This site on a DUF1488 family protein from Variovorax mixes several kinds of chemistry. Its strands and loops present hydrophobic side chains among charged ones, along with backbone groups that can hydrogen-bond. A binder has to cover the greasy surfaces without burying polar groups that have no partner.

Target sequence: MDFEGIYCFDTAAVRFAIYPDGHDGARIIGQISEETLHDVFGTRDLGDRLLETCKAHFDAIGAAALKRYRTDPNQPIVLTVDDFSQRLSPRSGGSQTAPQATPLAA

Starting antibody Fv: VH: QITLKESGPTLVKPTQTLTLTCTFSGFSLSKGWNAVSWIRQPPGKALEWLASIPFDDKKRNNPSLKSRLTVTKDTSKNQVVLTMTNMDPVDTATYYCARIDLGNSIFSRMDVWGQGTLVTVSS VL: DIQMTQSPSSLSTSVGDRVTITCRASQGISKSLAWYQQKPGKAPKLLIYAASTLQSGVASRFSGSGSGTDFTFTISSLQPEDVATYFCQQNGERSWTFGQGTKLEIK

Backbone model:
């Protein structure tokens, strides 16, 4: 999936689009801050260069945004570090536990 | 149908503090991709952006006026309040509030404006 | 701050004519540019955002183009109700800034 996003200086964040049902379907907007990108992906990039970080990691960013969307489609998608903490679980790459784990951080 | 309306004093003396309220309907600053912006226009002059307050409360002020401006929201009343200290005759302008749509494009837009209120700063 | 320079500052033309207004940004802003119409005594009305996207409910005779620093606003066939001041606004960087406006009149 191609990355579609811009850097918003006034919020120090990248705004991006996801298409849960393909490009003919709904377009959903997400946001991820410069600070979150730094903390999750270890970048030292600033400003427009953060678009490169987002492109490189869009599989992870898009998946986190899609999870937020499916949890509550009516809420703005503002990704934080907690949206990526589940990647530290040893089995997050496999099927996972029943708790259905709902909002781990929420 | 989104609407916004500015209210507050129309005459203010130099050095006083101006407080304007934007009352809106048809959208939420607690849920959804919205923000409210304040803009002013001196008579016969260009528009000037003053401040914005989004749903997540990460507000921004125009740097040239930063120390003079405070913006707050009351999401239960659908209101945004602008406070501007130390008013001067050069601050005479029509003051507008506008909805910023953050959710229908990666590019934000001020798509609905209030009617504006003229504030005159004079002795 | 990014300065927005419009040209011309005023324009007088006839009903049915094509109108072209330009806006130049002092730095690249990609497509983060909007066009507004303001009639005397009224609030601004958004016509175009993202440089070329027509706002819902706006007549199709209005259009925009450009990216980077150079932007164009066009009225394909001027109507009497289009008498107004038109201005651009950047929203891609720092503080949002507006062009000084173009006053459009009919001969």
């Amino acid at each position: 999936m191609d990355f579609e996003g811009i850097y918003c200086f006034d919020t120090a964040a990248v705004r991006f689009a996801i298409y849960p049902d393909g490009h003919d379907g709904a377009r959903i907007i997400g946001q991820i801050s410069e600070e979150t990108l730094h903390d999750v992906f270890g970048t030292r990039d600033l400003g427009d260069r953060l678009l490169e970080t987002c492109k490189a990691h869009f599989d992870a960013i898009g998946a986190a945004a899609l999870k937020r969307y499916r949890t509550d489609p009516n809420q703005p998608i503002v990704l934080t570090v907690d949206d990526f903490s589940q990647r530290l679980s040893p089995r997050s790459g496999g099927s996972q536990t029943a708790p259905q784990a709902t909002p781990l951080a929420a | 149908q989104i609407t916004l309306k500015e209210s507050g004093p129309t005459l203010v003396k130099p050095t006083q503090t101006l407080t304007l309220t934007c009352t809106f309907s048809g959208f939420s600053l607690s849920k959804g991709w919205n923000a409210v912006s304040w803009i002013r226009q001196p008579p016969g002059k260009a528009l000037e952006w003053l401040a914005s307050i989004p749903f997540d409360d990460k507000k921004r002020n125009n740097p040239s006026l930063k120390s003079r401006l405070t913006v707050t929201k009351d999401t239960s009343k659908n209101q945004v309040v602008l406070t501007m200290t130390n008013m001067d005759p050069v601050d005479t302008a029509t003051y507008y509030c506008a909805r910023i749509d953050l959710g229908n494009s990666i590019f934000s837009r001020m798509d609905v404006w209030g009617q504006g209120t003229l504030v005159t700063v004079s002795s | 701050d990014i300065q927005m320079t419009q040209s011309p500052s005023s324009l007088s033309t006839s009903v049915g004519d094509r109108v072209t207004i330009t806006c130049r940004a002092s730095q690249g802003i990609s497509k983060s540019l909007a066009w507004y119409q303001q009639k005397p005594g009224k609030a601004p009305k958004l016509l175009i955002y993202a440089a070329s996207t027509l706002q819902s409910g706006v007549a199709s005779r209005f259009s925009g183009s450009g990216s980077g620093t150079d932007f164009t606003f066009t009225i394909s066939s001027l109507q009497p109700e289009d008498v107004a001041t038109y201005f651009c606004q950047q929203n891609g960087e720092r503080s949002w800034t507006f062009g000084q406006g173009t006053k459009l009149e009919i001969k």

All structures and outcomes here are computed predictions, untested by experiment. Binder residues are marked heavy or light, and numbering runs sequentially along each chain.

## Heavy R60Y, light R94G

When heavy R60Y and light R94G enter the starting design, predicted binding improves. In CDR-H2, heavy Arg60 forms a salt bridge with target Asp10, whereas tyrosine rests against both Asp10 and Thr11. In CDR-L3, light Arg94 lies against target Phe9, which glycine only grazes. The salt bridge appears dispensable, though neither swap can be credited alone. Both carry forward.

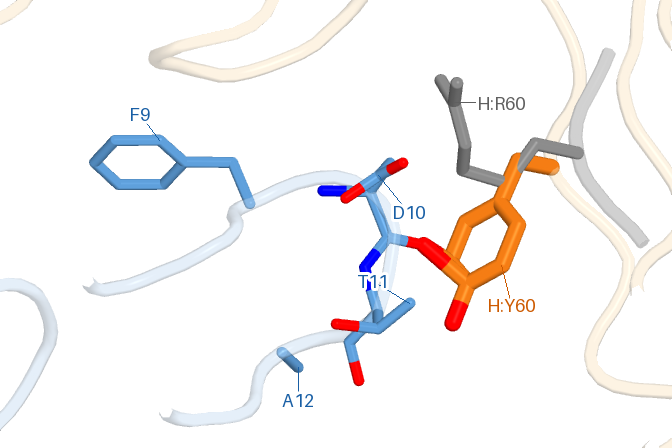
Heavy R60Y beside target Phe9, Asp10 and Thr11, with the old side chain gray, the new one orange and target residues blue. Here and below, any dashes link polar atoms that lie close in one sampled model; the text goes by what most predictions agree on, which may be fewer bonds.

## Heavy I106Q and F107V, light G94F

Modelling heavy I106Q and F107V with light G94F suggests far poorer binding than the best design so far, with no reliable pose. In CDR-H3, heavy Ile106 nestles among target Glu4, Gly5, Ile6, Arg15 and Phe16, while heavy Phe107 covers target Ile6. Polar glutamine and smaller valine may undo this packing, and phenylalanine adds bulk at light 94.

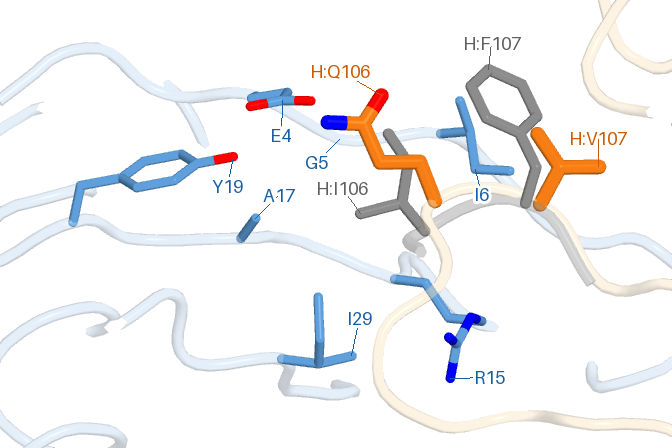
Heavy I106Q and F107V laid onto the earlier pose, near target Glu4, Ile6 and Arg15.

## Light S32D

With light S32D, the modelled complex seems far more loosely bound, and its arrangement is uncertain. Light Ser32, in CDR-L1, only brushes target Ile6, so lost contact hardly explains this. A charge beside that hydrophobic residue may be costly.

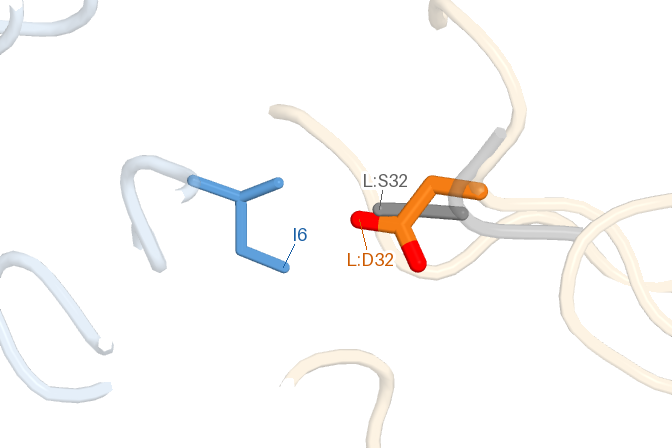
Light S32D beside target Ile6.

## Heavy Y60L and F107V, light E93F

With heavy Y60L, heavy F107V and light E93F, predicted binding comes out far weaker, and no dependable pose emerges. Before the swaps, these residues meet target Asp10 and Thr11, Ile6, and Phe9, respectively. Losing the heavy-chain rings plausibly reduces coverage, but the effects cannot be separated.

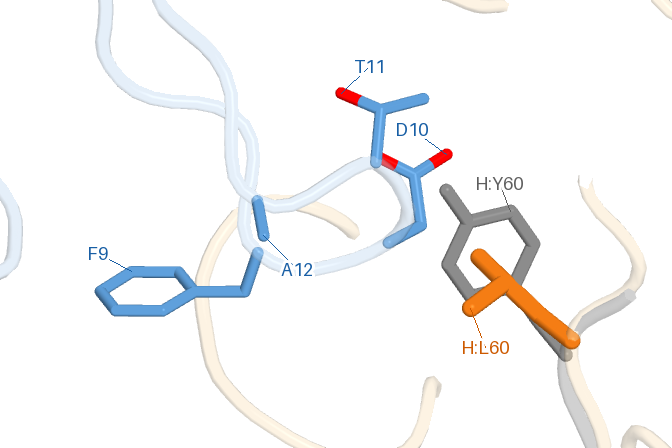
Heavy Y60L laid onto the earlier pose, near target Asp10 and Thr11.

## Heavy I106T

When you put heavy I106T into the binder, predicted affinity falls. The pose changes, and threonine meets target Asp48, giving up the isoleucine's packing and its backbone hydrogen bond to target Arg15. Both side chains are beta-branched, so isoleucine's greater size and hydrophobicity probably help hold the original arrangement.

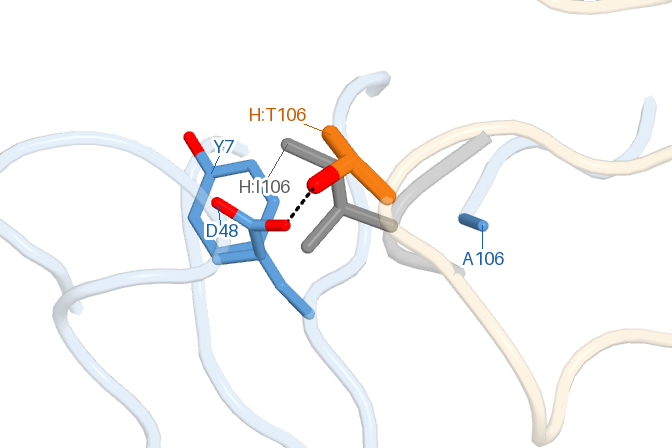
Heavy I106T near target Tyr7 and Asp48, with the old binder laid onto the new pose.

## Heavy K58E

When heavy K58E is introduced, predicted binding declines steeply and the binder cannot be placed reliably. Heavy Lys58, in CDR-H2, merely skims target Thr11. The contacts leave the loss unexplained, although repulsion between glutamate and target Asp10 is possible.

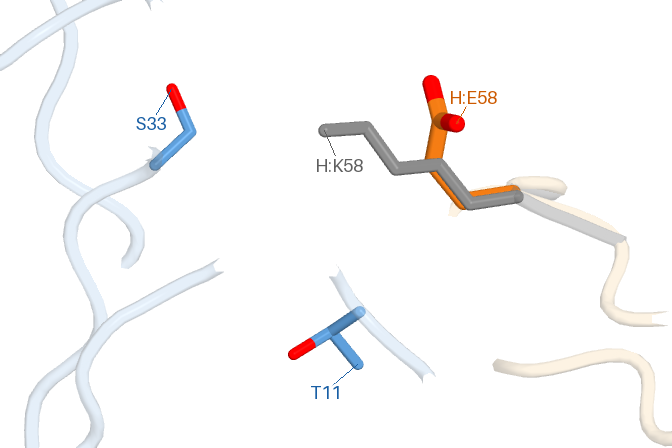
Heavy K58E laid onto the earlier pose, near target Thr11 and Ser33.

## Heavy F55L, Y60G and I106V

Modelling heavy F55L, Y60G and I106V suggests much poorer binding, without a settled pose. Heavy Phe55, in CDR-H2, covers target Pro76 and Val78. Shrinking it along with heavy Tyr60 and Ile106 probably loosens several patches at once.

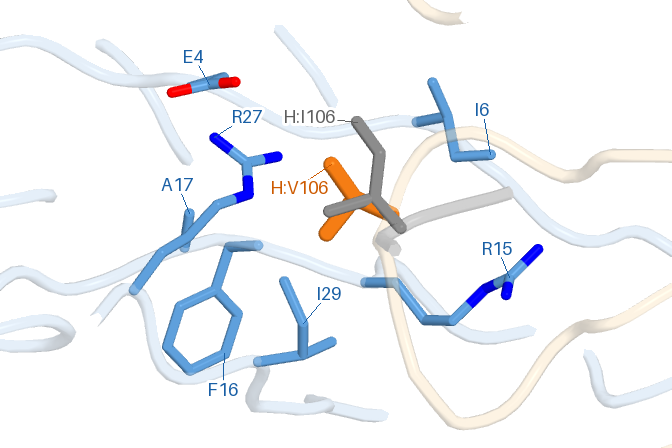
Heavy I106V among target Ile6, Arg15, Phe16 and Ala17.

## Heavy W33Y

With heavy W33Y, the predicted complex seems far looser and has no trustworthy geometry. Heavy Trp33, in CDR-H1, spans target Ile29, Gly30, Gln31, Pro76 and Ile77. Tyrosine is also aromatic, but its smaller ring probably cannot cover the same ground.

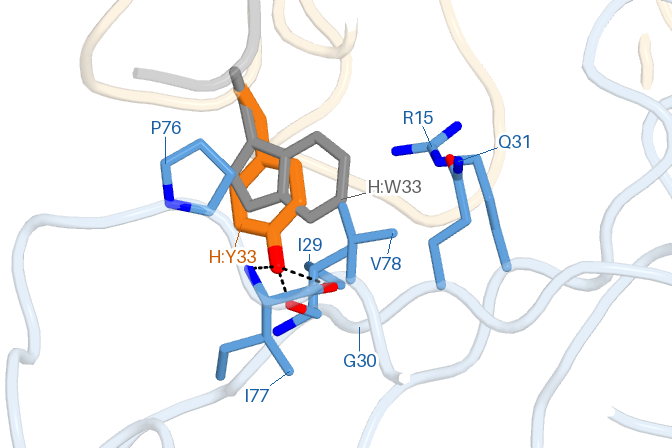
Heavy W33Y beside target Ile29, Gln31, Pro76 and Ile77.

## Heavy D56F, L102N and I106N

With heavy D56F, L102N and I106N, computed binding comes out far weaker, leaving the pose unresolved. Heavy Asp56 has no lasting target contact, and heavy Leu102 makes a backbone hydrogen bond to target Arg15. Polar asparagine in place of heavy Ile106 is a likely contributor, given the threonine result, but is not isolated here.

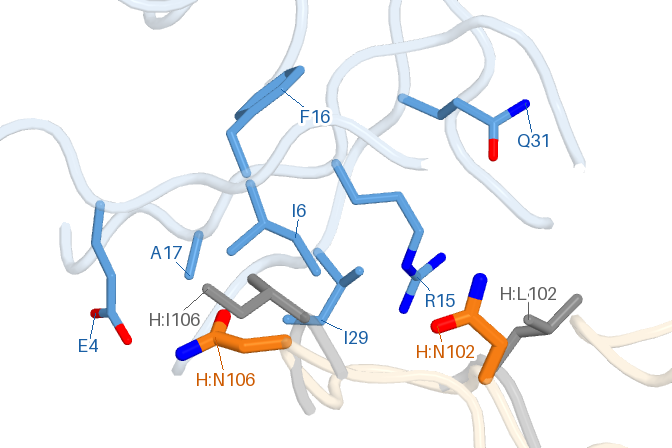
Heavy I106N and L102N laid onto the earlier pose, near target Ile6, Arg15 and Phe16.

## Heavy F107Y

Putting heavy F107Y into the binder raises predicted affinity, and the swap carries forward. Both rings lie against target Ile6, so the contacts do not explain the gain. The hydroxyl may suit a partly exposed position while the ring preserves packing.

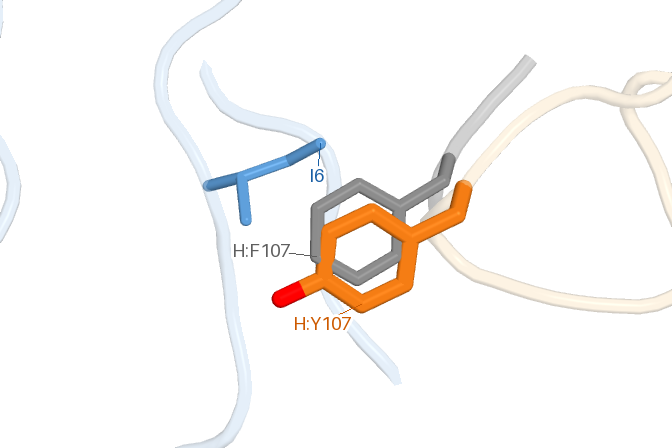
Heavy F107Y beside target Ile6.

## Heavy Y60H, light E93R and G94R

When heavy Y60H, light E93R and light G94R enter the best design so far, predicted binding declines. Histidine stays against target Asp10 but lacks the hydrogen bond that tyrosine now makes to its backbone. Close contact with target Phe9 shifts from light 93 to light 94. Removing light Glu93 also removes a like charge near target Asp48, but any benefit appears outweighed.

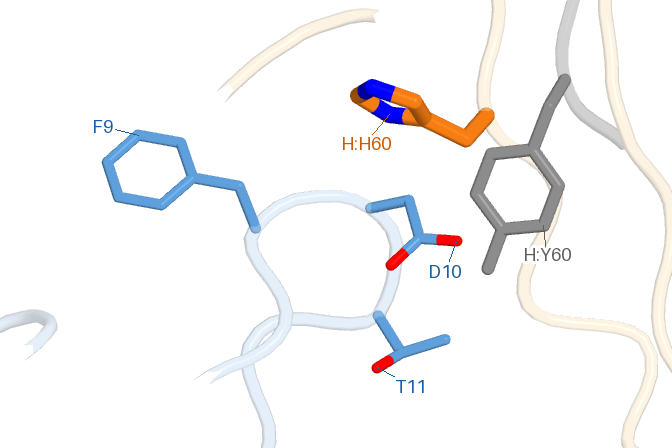
Heavy Y60H beside target Phe9, Asp10 and Thr11.

## Heavy G103V, S105E and I106H

Modelling heavy G103V, S105E and I106H suggests far poorer binding, with no credible placement. Heavy Gly103 grazes target Arg15 and Ile29, while heavy Ser105 and Ile106 make backbone hydrogen bonds to that arginine. Added bulk and polarity may keep CDR-H3 from seating along the strand.

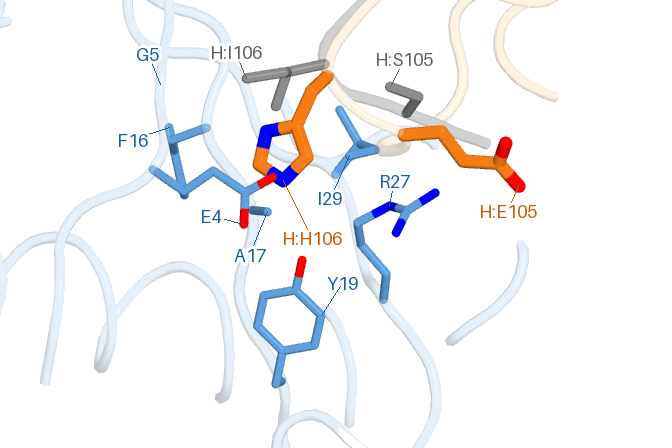
Heavy I106H and S105E laid onto the earlier pose, near target Glu4, Phe16 and Arg27.

## Heavy Y60H and N104S, light G92Y

With heavy Y60H, heavy N104S and light G92Y, the modelled complex seems more tightly bound, and all three swaps carry forward. Light Tyr92 reaches target Phe9, where glycine has no steady contact. Heavy His60 hydrogen-bonds to target Asp10 this time, and unchanged light Trp96 gains a bond to it too. Heavy Ser104 keeps the asparagine's backbone hydrogen bond to target Arg27. The gain plausibly comes from the combined fit around target Phe9 and Asp10.

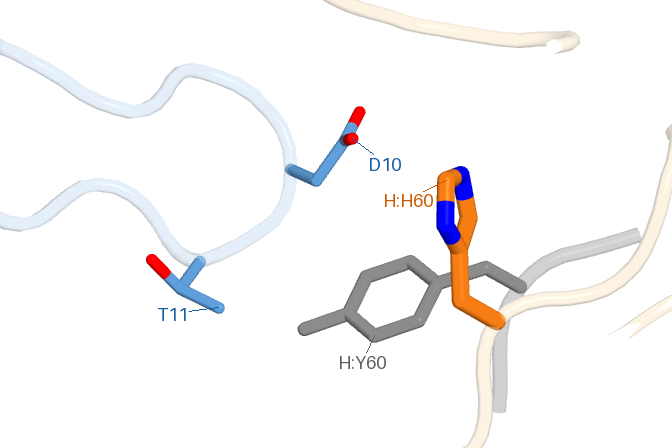
Heavy Y60H beside target Asp10 and Thr11.

## Heavy S105I, light E93R

With heavy S105I and light E93R, predicted binding comes out far weaker than for the best design so far, and the pose is uncertain. Branched isoleucine may disturb the serine's backbone bond to target Arg15. Arginine reverses the charge of a residue lying against target Phe9. Either swap could be responsible.

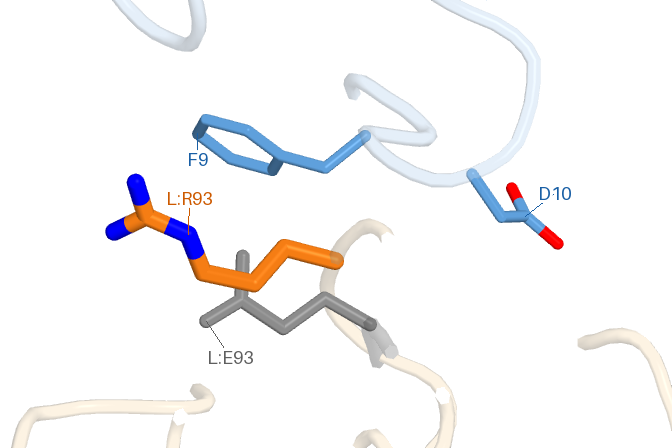
Light E93R beside target Phe9 and Asp10.

## Heavy H60Y and L102N, light Y92F

When you put heavy H60Y, heavy L102N and light Y92F into the binder, expected affinity falls. Light Phe92 still covers target Phe9, and heavy Asn102 keeps the backbone bond to target Arg15. However, heavy Tyr60 only brushes target Asp10 and Thr11, and light Trp96 loses its bond to that aspartate. These losses may outweigh a new backbone bond between heavy Gly32 and target Asn74, and new contact between heavy Trp33 and target Val78.

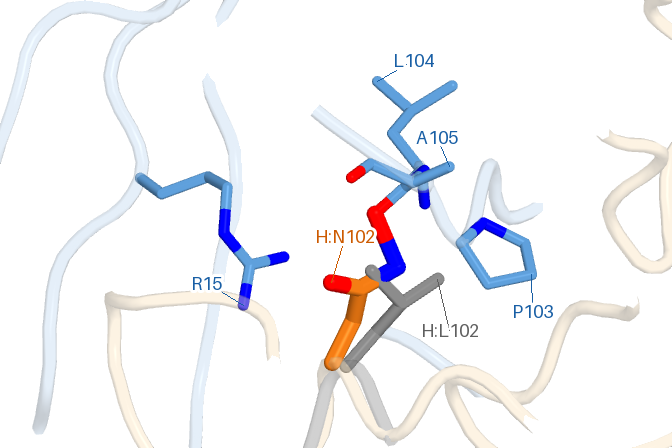
Heavy L102N near target Arg15, with the old binder laid onto the new pose.

## Heavy H60R, light E93G

When heavy H60R and light E93G are introduced, predicted binding declines. Arginine replaces the histidine's hydrogen bond with a salt bridge to target Asp10. Light Gly93 scarcely reaches target Phe9, and light Gly94 loses a backbone hydrogen bond to target Asp10. Adjacent glycines may leave CDR-L3 too flexible, though the swaps are not separated.

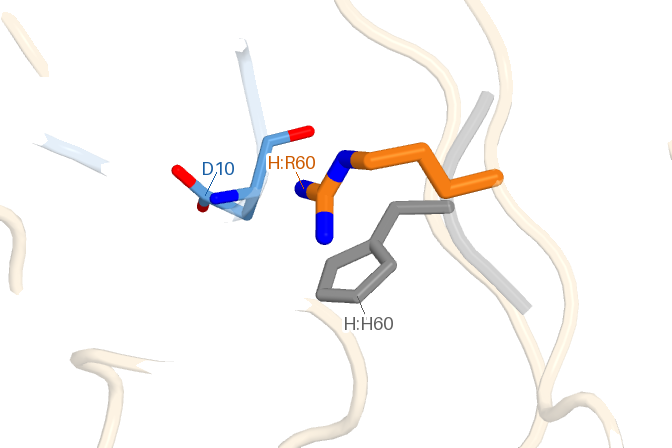
Heavy H60R beside target Asp10.

## What the target wants

The best design overall carries heavy R60H, N104S and F107Y with light G92Y and R94G. It is predicted to bind far better than the start, with a confidently modelled interface.

Final sequence: VH: QITLKESGPTLVKPTQTLTLTCTFSGFSLSKGWNAVSWIRQPPGKALEWLASIPFDDKKHNNPSLKSRLTVTKDTSKNQVVLTMTNMDPVDTATYYCARIDLGSSIYSRMDVWGQGTLVTVSS VL: DIQMTQSPSSLSTSVGDRVTITCRASQGISKSLAWYQQKPGKAPKLLIYAASTLQSGVASRFSGSGSGTDFTFTISSLQPEDVATYFCQQNYEGSWTFGQGTKLEIK

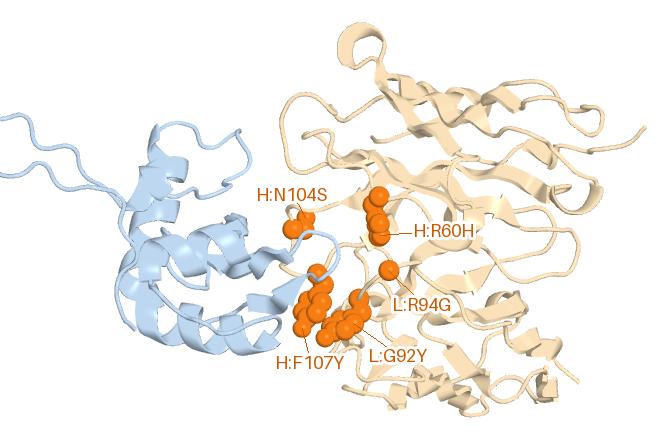
The final complex, with the target pale blue, the binder pale orange and side chains that differ from the start as orange spheres.

The predictions favor broad hydrophobic coverage: tryptophan at heavy 33 across target Ile29 to Gln31, isoleucine at heavy 106 by target Ile6 and Phe16, and tyrosine at heavy 107 against target Ile6. Single swaps support each of these. The favored design also keeps heavy Phe55 on target Pro76 and Val78, and CDR-H3 backbone hydrogen bonds to target Arg15 and Arg27.

Around target Phe9 and Asp10, the evidence comes from combined swaps. The predictions favor light Tyr92 and Glu93 against the phenylalanine, with heavy His60, light Trp96 and the light Gly94 backbone hydrogen-bonding to the aspartate. They argue against smaller or more polar replacements for heavy Trp33 and Ile106, against acidic residues at light 32 or heavy 58 and, less certainly, against bulk at heavy 103 and 105 or arginine at light 93 and 94.